The target is a RidA family protein from Kordiimonas.

Target sequence: MYKTLILALSLGVATTAYAGDKVVHHSSANPNAPYTPVVQHGNTLYLSGQLGYDENRKLPEGITAQTHNIMKRIKMLVDTHGSSMKHVVKCTAFLKDVAEWGDFNKVYTQYFEPGFRPARSAVGIGGVPAGARVEVECIAAFKE

Starting nanobody (VHH), numbered sequentially along the chain: EVQLVESGGGLVQAGGSLRLSCVASGITLDDYIHAWYRQPPGNERDWVATIYGSITRYADSVKGRFTVSRDNAKNTLYLQMNSLEPEDTATYYCWDEAYWIWGQGTLVTVSS

Backbone model:
């Protein structure tokens, strides 16, 4: 047993310690925003709740179109930040009208492979900003 | 106002190379998140590459073939695409996360 074995062990130790305490704020362009769109703490990504705005920054009518836009935005954020939809661990859905839960689910489930759907709460609430039908926030594991 | 403008797309044979450019106006490209996405015909936009400060990340399908870079003096984001395959045929978009804005896209067609 010689230096080669010790060197291999040293390489294994160097990779794990740095993620545990790190907090990185990926701010929006608005310096006065009351929230940060993506915060990384160690190996965990915290996403601000997403609303169903389209590419023209307009909110389409109805929960189906809004949920498609929400899930696409979540996918963009996790892909961009070294994660993936398979590494989303928790989502919370805030529904303006809980009666729309079924229509929400029909869209929501399309964005996760079976067996990789995160833990979830979905609840009816008194209001969603901008008159939206739904808001979804997710937490993801950093895969890199 | 704030705009991203992609260029450099075109028709290329398999095995070839292209360099895409994304020129920003109305903002200064900085150390925040910028990304390339692509939309194959009839499909959704897919993530291709991210640059954040000195950190670069790539989708598995393009690792080793594509390189993202930024030239702050020219306010320009680049995507160098080598060893192109027909499956790389798509409209390529640059994206700024802080403003959540897209460019208009530039079409890349890879012929066999």
């Amino acid at each position: 047993m010689y230096k080669t074995l010790i060197l291999a062990l040293s390489l294994g130790v160097a990779t794990t310690a740095y993620a545990g305490d790190k907090v990185v704020h990926h701010s929006s362009a608005n310096p006065n925003a009351p929230y940060t769109p993506v915060v990384q703490h160690g190996n965990t990504l915290y996403l601000s709740g997403q609303l169903g705005y389209d590419e023209n920054r307009k909110l389409p009518e109805g929960i189906t179109a809004q949920t498609h836009n929400i899930m696409k935005r979540i996918k963009m954020l996790v892909d961009t930040h070294g994660s993936s939809m398979k590494h989303v661990v928790k989502c919370t859905a805030f529904l303006k009208d809980v009666a729309e839960w079924g229509d929400f689910n029909k869209v929501y489930t399309q964005y996760f492979e079976p067996g990789f759907r995160p833990a979830r709460s979905a609840v009816g609430i008194g209001g969603v900003p901008a008159g939206a039908r739904v808001e979804v926030e997710c937490i993801a594991a950093f895969k890199e | 106002e704030v705009q991203l403008v992609e260029s450099g797309g075109g028709l290329v044979q398999a095995g070839g190379s292209l360099r895409l450019s994304c020129v920003a106006s109305g903002i200064t490209l900085d150390d925040y998140i910028h990304a390339w996405y692509r939309q194959p015909p009839g499909n959704e936009r897919d993530w291709v590459a991210t640059i954040y400060g000195s950190i670069t990340r790539y989708a598995d399908s393009v690792k080793g073939r594509f390189t993202v870079s930024r030239d702050n003096a020219k306010n320009t984001l680049y995507l160098q695409m080598n060893s192109l395959e027909p499956e790389d045929t798509a409209t390529y978009y640059c994206w700024d996360e802080a403003y959540w804005i897209w460019g208009q896209g530039t079409l890349v067609t890879v012929s066999s």

All structures and outcomes described here are computed predictions, and none comes from an experiment.

## Round 1: A98G

A98G leaves the nanobody a stronger predicted binder than the starting design. In CDR3, A98 rests against the target's S28 and A29 and forms a backbone hydrogen bond with A29. G98 only grazes that loop, but the binder's Y32 gains contact with target S27 and S28, and its T50 with target T80. Losing the methyl group may give the backbone freedom to seat neighboring residues better. A98G is carried forward in the parent, the best design so far.

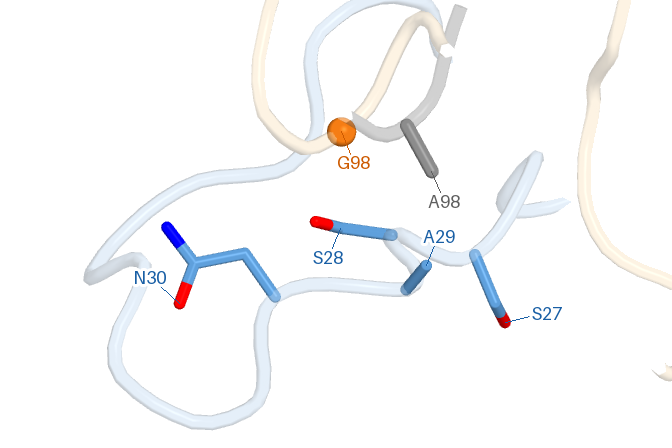
A98G beside target S27, S28, A29 and N30, with the old residue in gray, the new one in orange and the target in blue. The close-ups each come from a single predicted structure, whose polar contacts are dashed; some don't hold up in repeat predictions, and the text doesn't count them.

## Round 2: D96W and G98E

Next come D96W and G98E, both in CDR3. This binder is predicted to bind more weakly than the parent. D96 only brushes target A29, and W96 finds no lasting partner. E98 touches and hydrogen-bonds to target N30, but binder Y32 loses S27 and binder Y99 loses A29. A new hydrogen bond need not pay for disturbed packing, although either mutation could be responsible. Neither is kept.

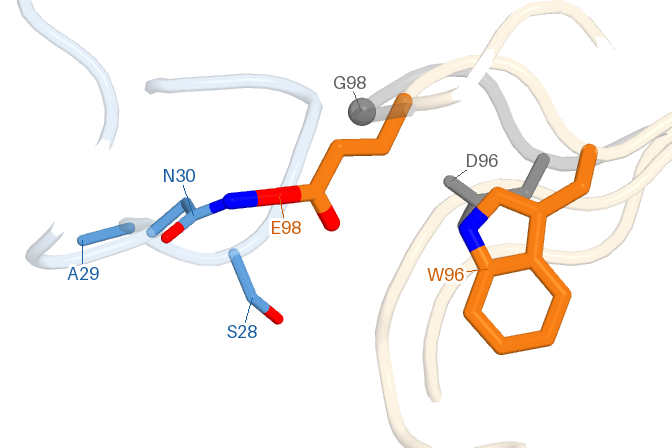
D96W and G98E with target S28, A29 and N30.

## Round 3: T50I and Y52F

With T50I and Y52F in place, predicted binding is much weaker than for the parent. Each removes a hydroxyl from CDR2. I50 still touches target T80 but cannot make threonine's hydrogen bond to its backbone, while F52 retains tyrosine's contact with target H26. The binder's framework Y37 also loses its hydrogen bond to the backbone of target M76. The missing polar bonds are a plausible cause, but the two mutations are not separated. The parent stays.

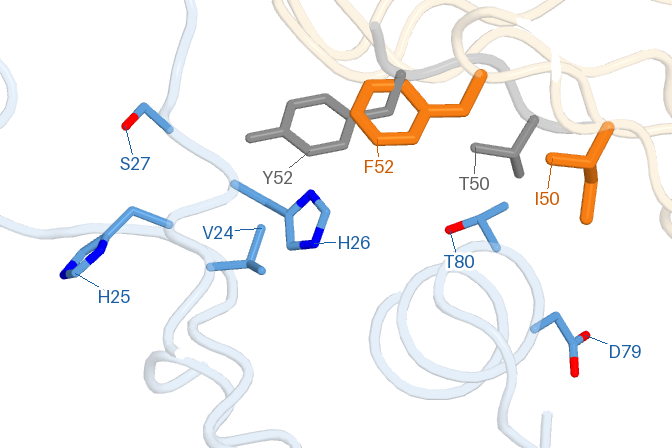
T50I and Y52F near target H26, D79 and T80.

## Round 4: E97F

Predicted affinity following E97F turns out far lower. In CDR3, E97 lies against the target's P37, L77 and H81 and hydrogen-bonds to H81. F97 keeps those neighbors and reaches H26 and V38, but gives up the hydrogen bond. Binder Y32 also loses target A29, and binder Y99 loses N30. The ring suits this partly hydrophobic pocket chemically, yet it may fit poorly among the surrounding binder side chains. The parent retains E97.

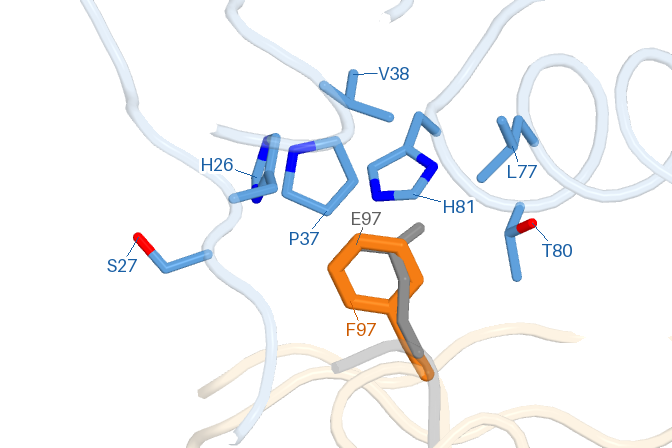
E97F among target H26, P37, V38, L77 and H81.

## Round 5: R57K and Y99S

R57K and Y99S together leave a much weaker predicted binder. The binder's R57, in CDR2, lies against target F142 and forms a salt bridge with E144. K57 keeps the charge but trades both partners for contact with H81 and a hydrogen bond to its backbone. In CDR3, S99 loses tyrosine's contacts with target A29 and N30 and only skims the target's own R57. Both mutations remove a flat group able to cover surface, and either could explain the loss. Both are discarded.

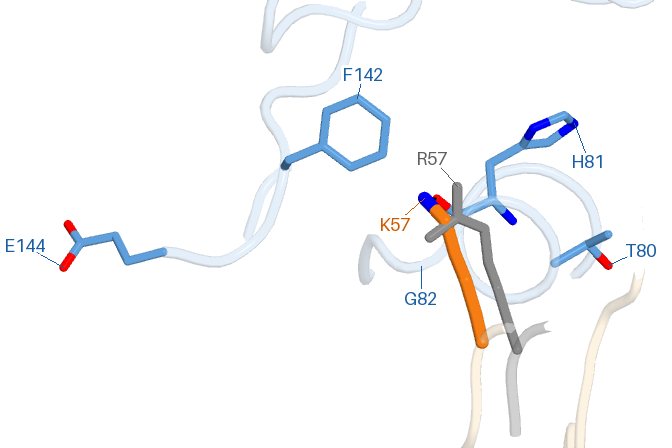
R57K near target H81, G82, F142 and E144.

## Round 6: Y32M

The next variant carries Y32M in CDR1. It is expected to bind far more weakly than the parent. Y32 spans the target's S27, S28 and A29, whereas M32 reaches only A29. Binder E97 and Y99 also lose target P37 and N30, respectively. A flexible, nonpolar chain seems a poor substitute for tyrosine beside this serine-rich loop. Y32 stays.

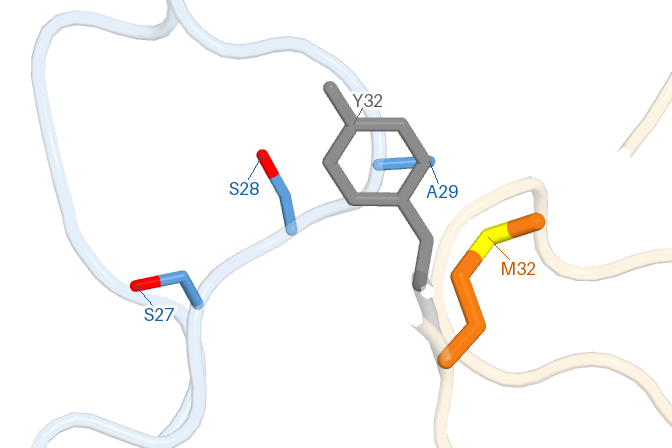
Y32M beside target S27, S28 and A29.

## Round 7: E97H and Y99V

With E97H and Y99V in place, modelled binding is much weaker than for the parent. H97 touches the target's H26, P37 and H81, but loses L77 and the hydrogen bond to H81. V99, like serine before it, gives up target A29 and N30 and makes only a glancing contact with target R57. This suggests that position 99 needs a larger side chain, though H97 may share the blame. The parent is unchanged.

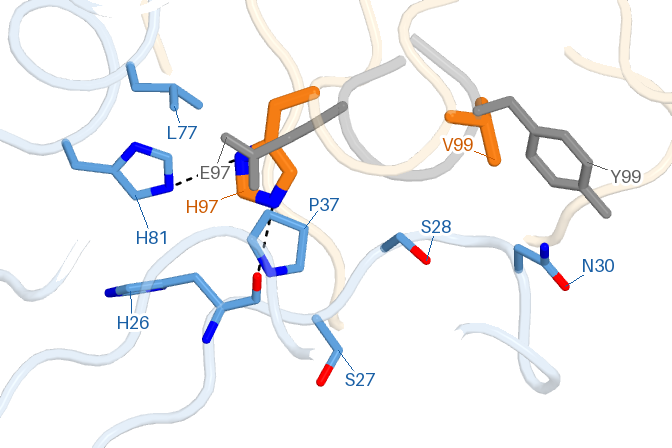
E97H and Y99V with target H26, N30, P37, L77 and H81.

## Round 8: I33L and E97F

Computed affinity following I33L and E97F turns out higher. In CDR1, I33 touches target H26 and H81, while L33 touches only H81. F97 contacts H26, P37, V38, L77 and H81, just as in round 4. G98 gains a backbone hydrogen bond with target A29, although binder Y32 loses its packing against S27 and S28.

This variant differs from that of round 4 only by I33L, so leucine is what makes F97 acceptable. Both positions border the same two histidines, and moving the side-chain branch farther from the backbone may make room for the ring. What I33L would do alone is unknown. Both mutations enter the parent.

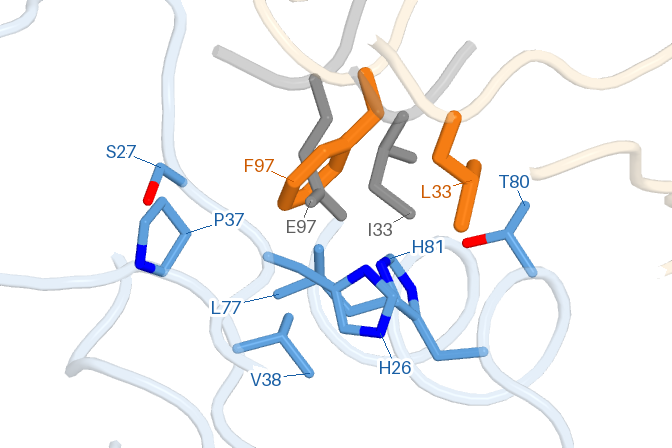
I33L and E97F around target H26, P37, V38, L77 and H81.

## Round 9: L33Y

L33Y leaves the nanobody a far weaker predicted binder. L33 sits against target H81, but the tyrosine variant cannot be placed reliably on the target, so its contacts are unknown. A bulky ring may crowd the space that position 33 appears to share with F97. Leucine is retained.

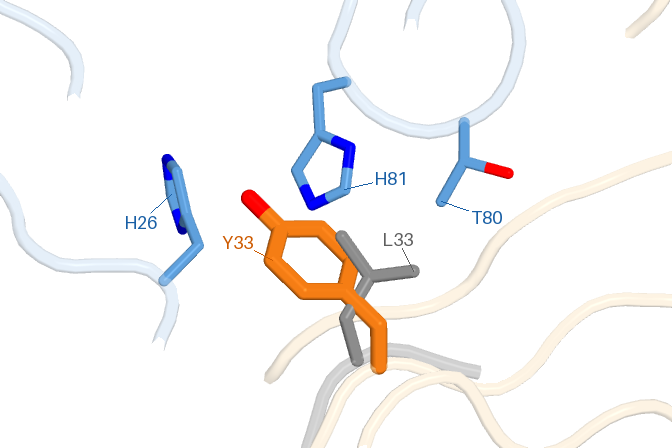
L33Y near target H26, T80 and H81.

## Round 10: W95Y and Y99S

Here W95Y is paired with Y99S, both in CDR3. This binder is predicted to bind much more weakly than the parent. W95 covers M76 and T80 on a target helix, while Y99 touches target A29 and hydrogen-bonds through its backbone to target R57. The variant has no dependable binding geometry. Shrinking two aromatic residues probably removes useful packing, but their shares cannot be told apart. Neither mutation is kept.

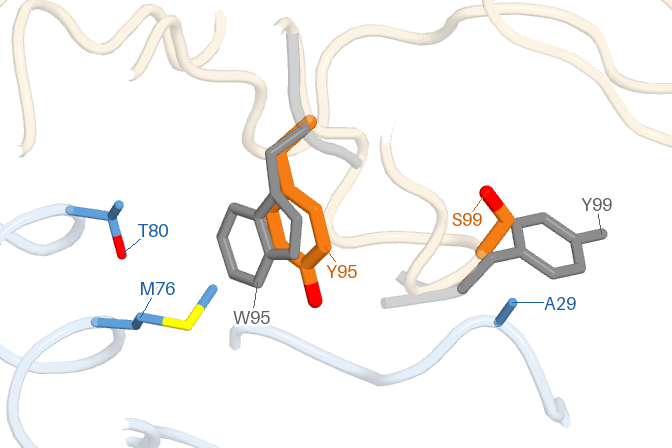
W95Y and Y99S overlaid on the parent's pose, with target A29, M76 and T80.

## Round 11: R57W and Y99F

With R57W and Y99F in place, predicted binding is about the same as for the parent. The binder's R57 now touches target G82, F142 and E144, and W57 adds T80 and H81. F99 preserves both the A29 contact and the backbone hydrogen bond to target R57. Neither the charge at 57 nor the hydroxyl at 99 appears essential, though a gain from one mutation could mask a loss from the other. The parent stays.

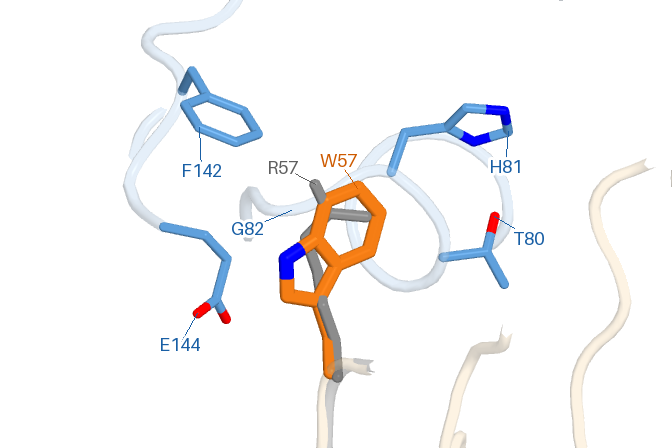
R57W against target T80, H81, G82, F142 and E144.

## Round 12: L33F and A35M

Predicted affinity following L33F and A35M turns out far lower. In the parent, these CDR1 residues lie near the end of the target helix, with L33 against H81 and A35 just reaching T80. The variant's placement is too uncertain to give contacts. Both side chains grow, and crowding would agree with the L33Y result, but F33 cannot be singled out. Both are dropped.

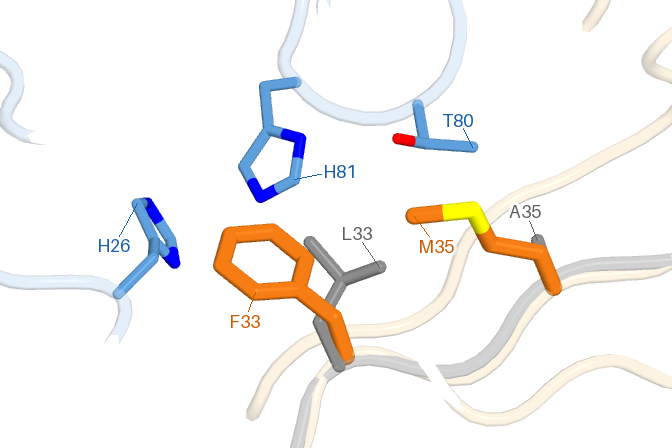
L33F and A35M overlaid on the parent's pose, with target H26, T80 and H81.

## Round 13: Y32F

Y32F leaves a much weaker binder in the prediction. In this parent, Y32 only grazes target S28 and A29, and F32 actually sits more closely against both. The contacts do not explain the loss. Since methionine also fares badly here, the hydroxyl may matter, perhaps by facing solvent or supporting the binder's own loop. Y32 is kept.

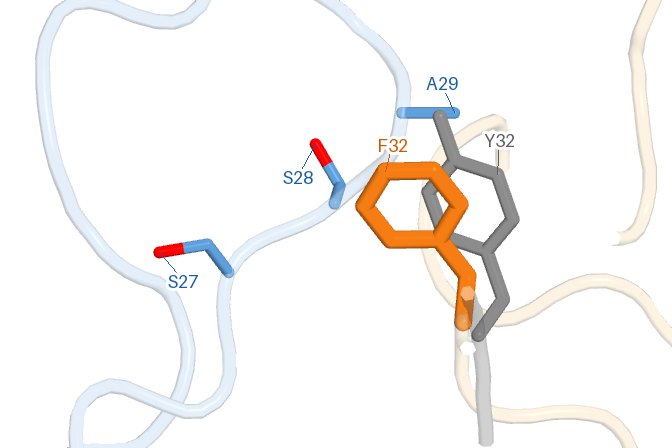
Y32F beside target S27, S28 and A29.

## Round 14: R57Y

Now the binder's R57Y is evaluated alone. This variant is expected to bind more strongly than the parent. Y57 keeps arginine's contacts with target G82, F142 and E144 and adds H81. A flat ring plausibly suits the histidine, the exposed glycine backbone and the phenylalanine. Size alone seems insufficient, because tryptophan touches more and, paired with Y99F, brings no gain. R57Y joins the parent.

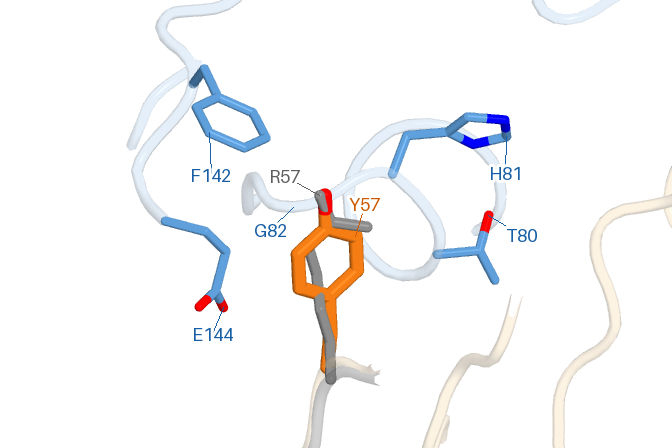
R57Y against target H81, G82, F142 and E144.

## Round 15: W100Y

With W100Y in place, computed binding is far weaker than for the parent. In CDR3, W100 lies across R73, M76 and L77 of the target helix. The tyrosine variant yields no trustworthy complex, so new contacts cannot be assigned. Its smaller, more polar ring probably covers this largely nonpolar patch less well. W100 stays.

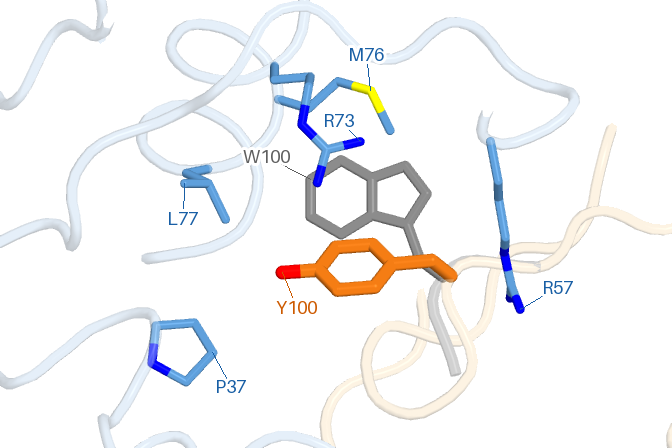
W100Y overlaid on the parent's pose, with target R73, M76 and L77.

## What the target asks of a binder

The best design is that of round 14, carrying I33L, R57Y, E97F and A98G. It has a confidently modelled interface and is predicted to bind far more strongly than the starting nanobody.

Final sequence: EVQLVESGGGLVQAGGSLRLSCVASGITLDDYLHAWYRQPPGNERDWVATIYGSITYYADSVKGRFTVSRDNAKNTLYLQMNSLEPEDTATYYCWDFGYWIWGQGTLVTVSS

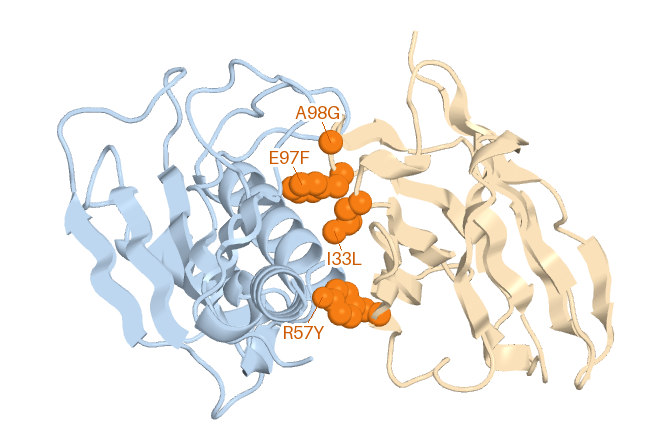
The final complex, with the target in pale blue, the binder in pale orange and the mutated side chains as orange spheres.

The predictions favor broad aromatic coverage of the target helix from R73 to T80, supplied by the binder's Y37, W47, W95, W100 and W102. Of these, only W100 is tested alone. Polar anchors accompany that packing: binder T50 hydrogen-bonds to the backbone of target T80, and binder R45 pairs with target E55.

Around target H26 and H81, they favor F97 together with L33, with binder Y52 also against H26. Toward target F142 they favor tyrosine at binder position 57. Along the target's S27 to N30 loop they favor glycine at 98, tyrosine at 32 and probably an aromatic residue at 99.

The changes to avoid, by these predictions, are rings at 33, F97 alongside I33, methionine or phenylalanine at 32, and tyrosine at 100. Small residues at 99 and the loss of hydroxyls at 50 and 52 are also suspect, though seen only in paired mutations. Throughout, the predictions reward side chains that fit with their neighbors more consistently than they reward added contacts.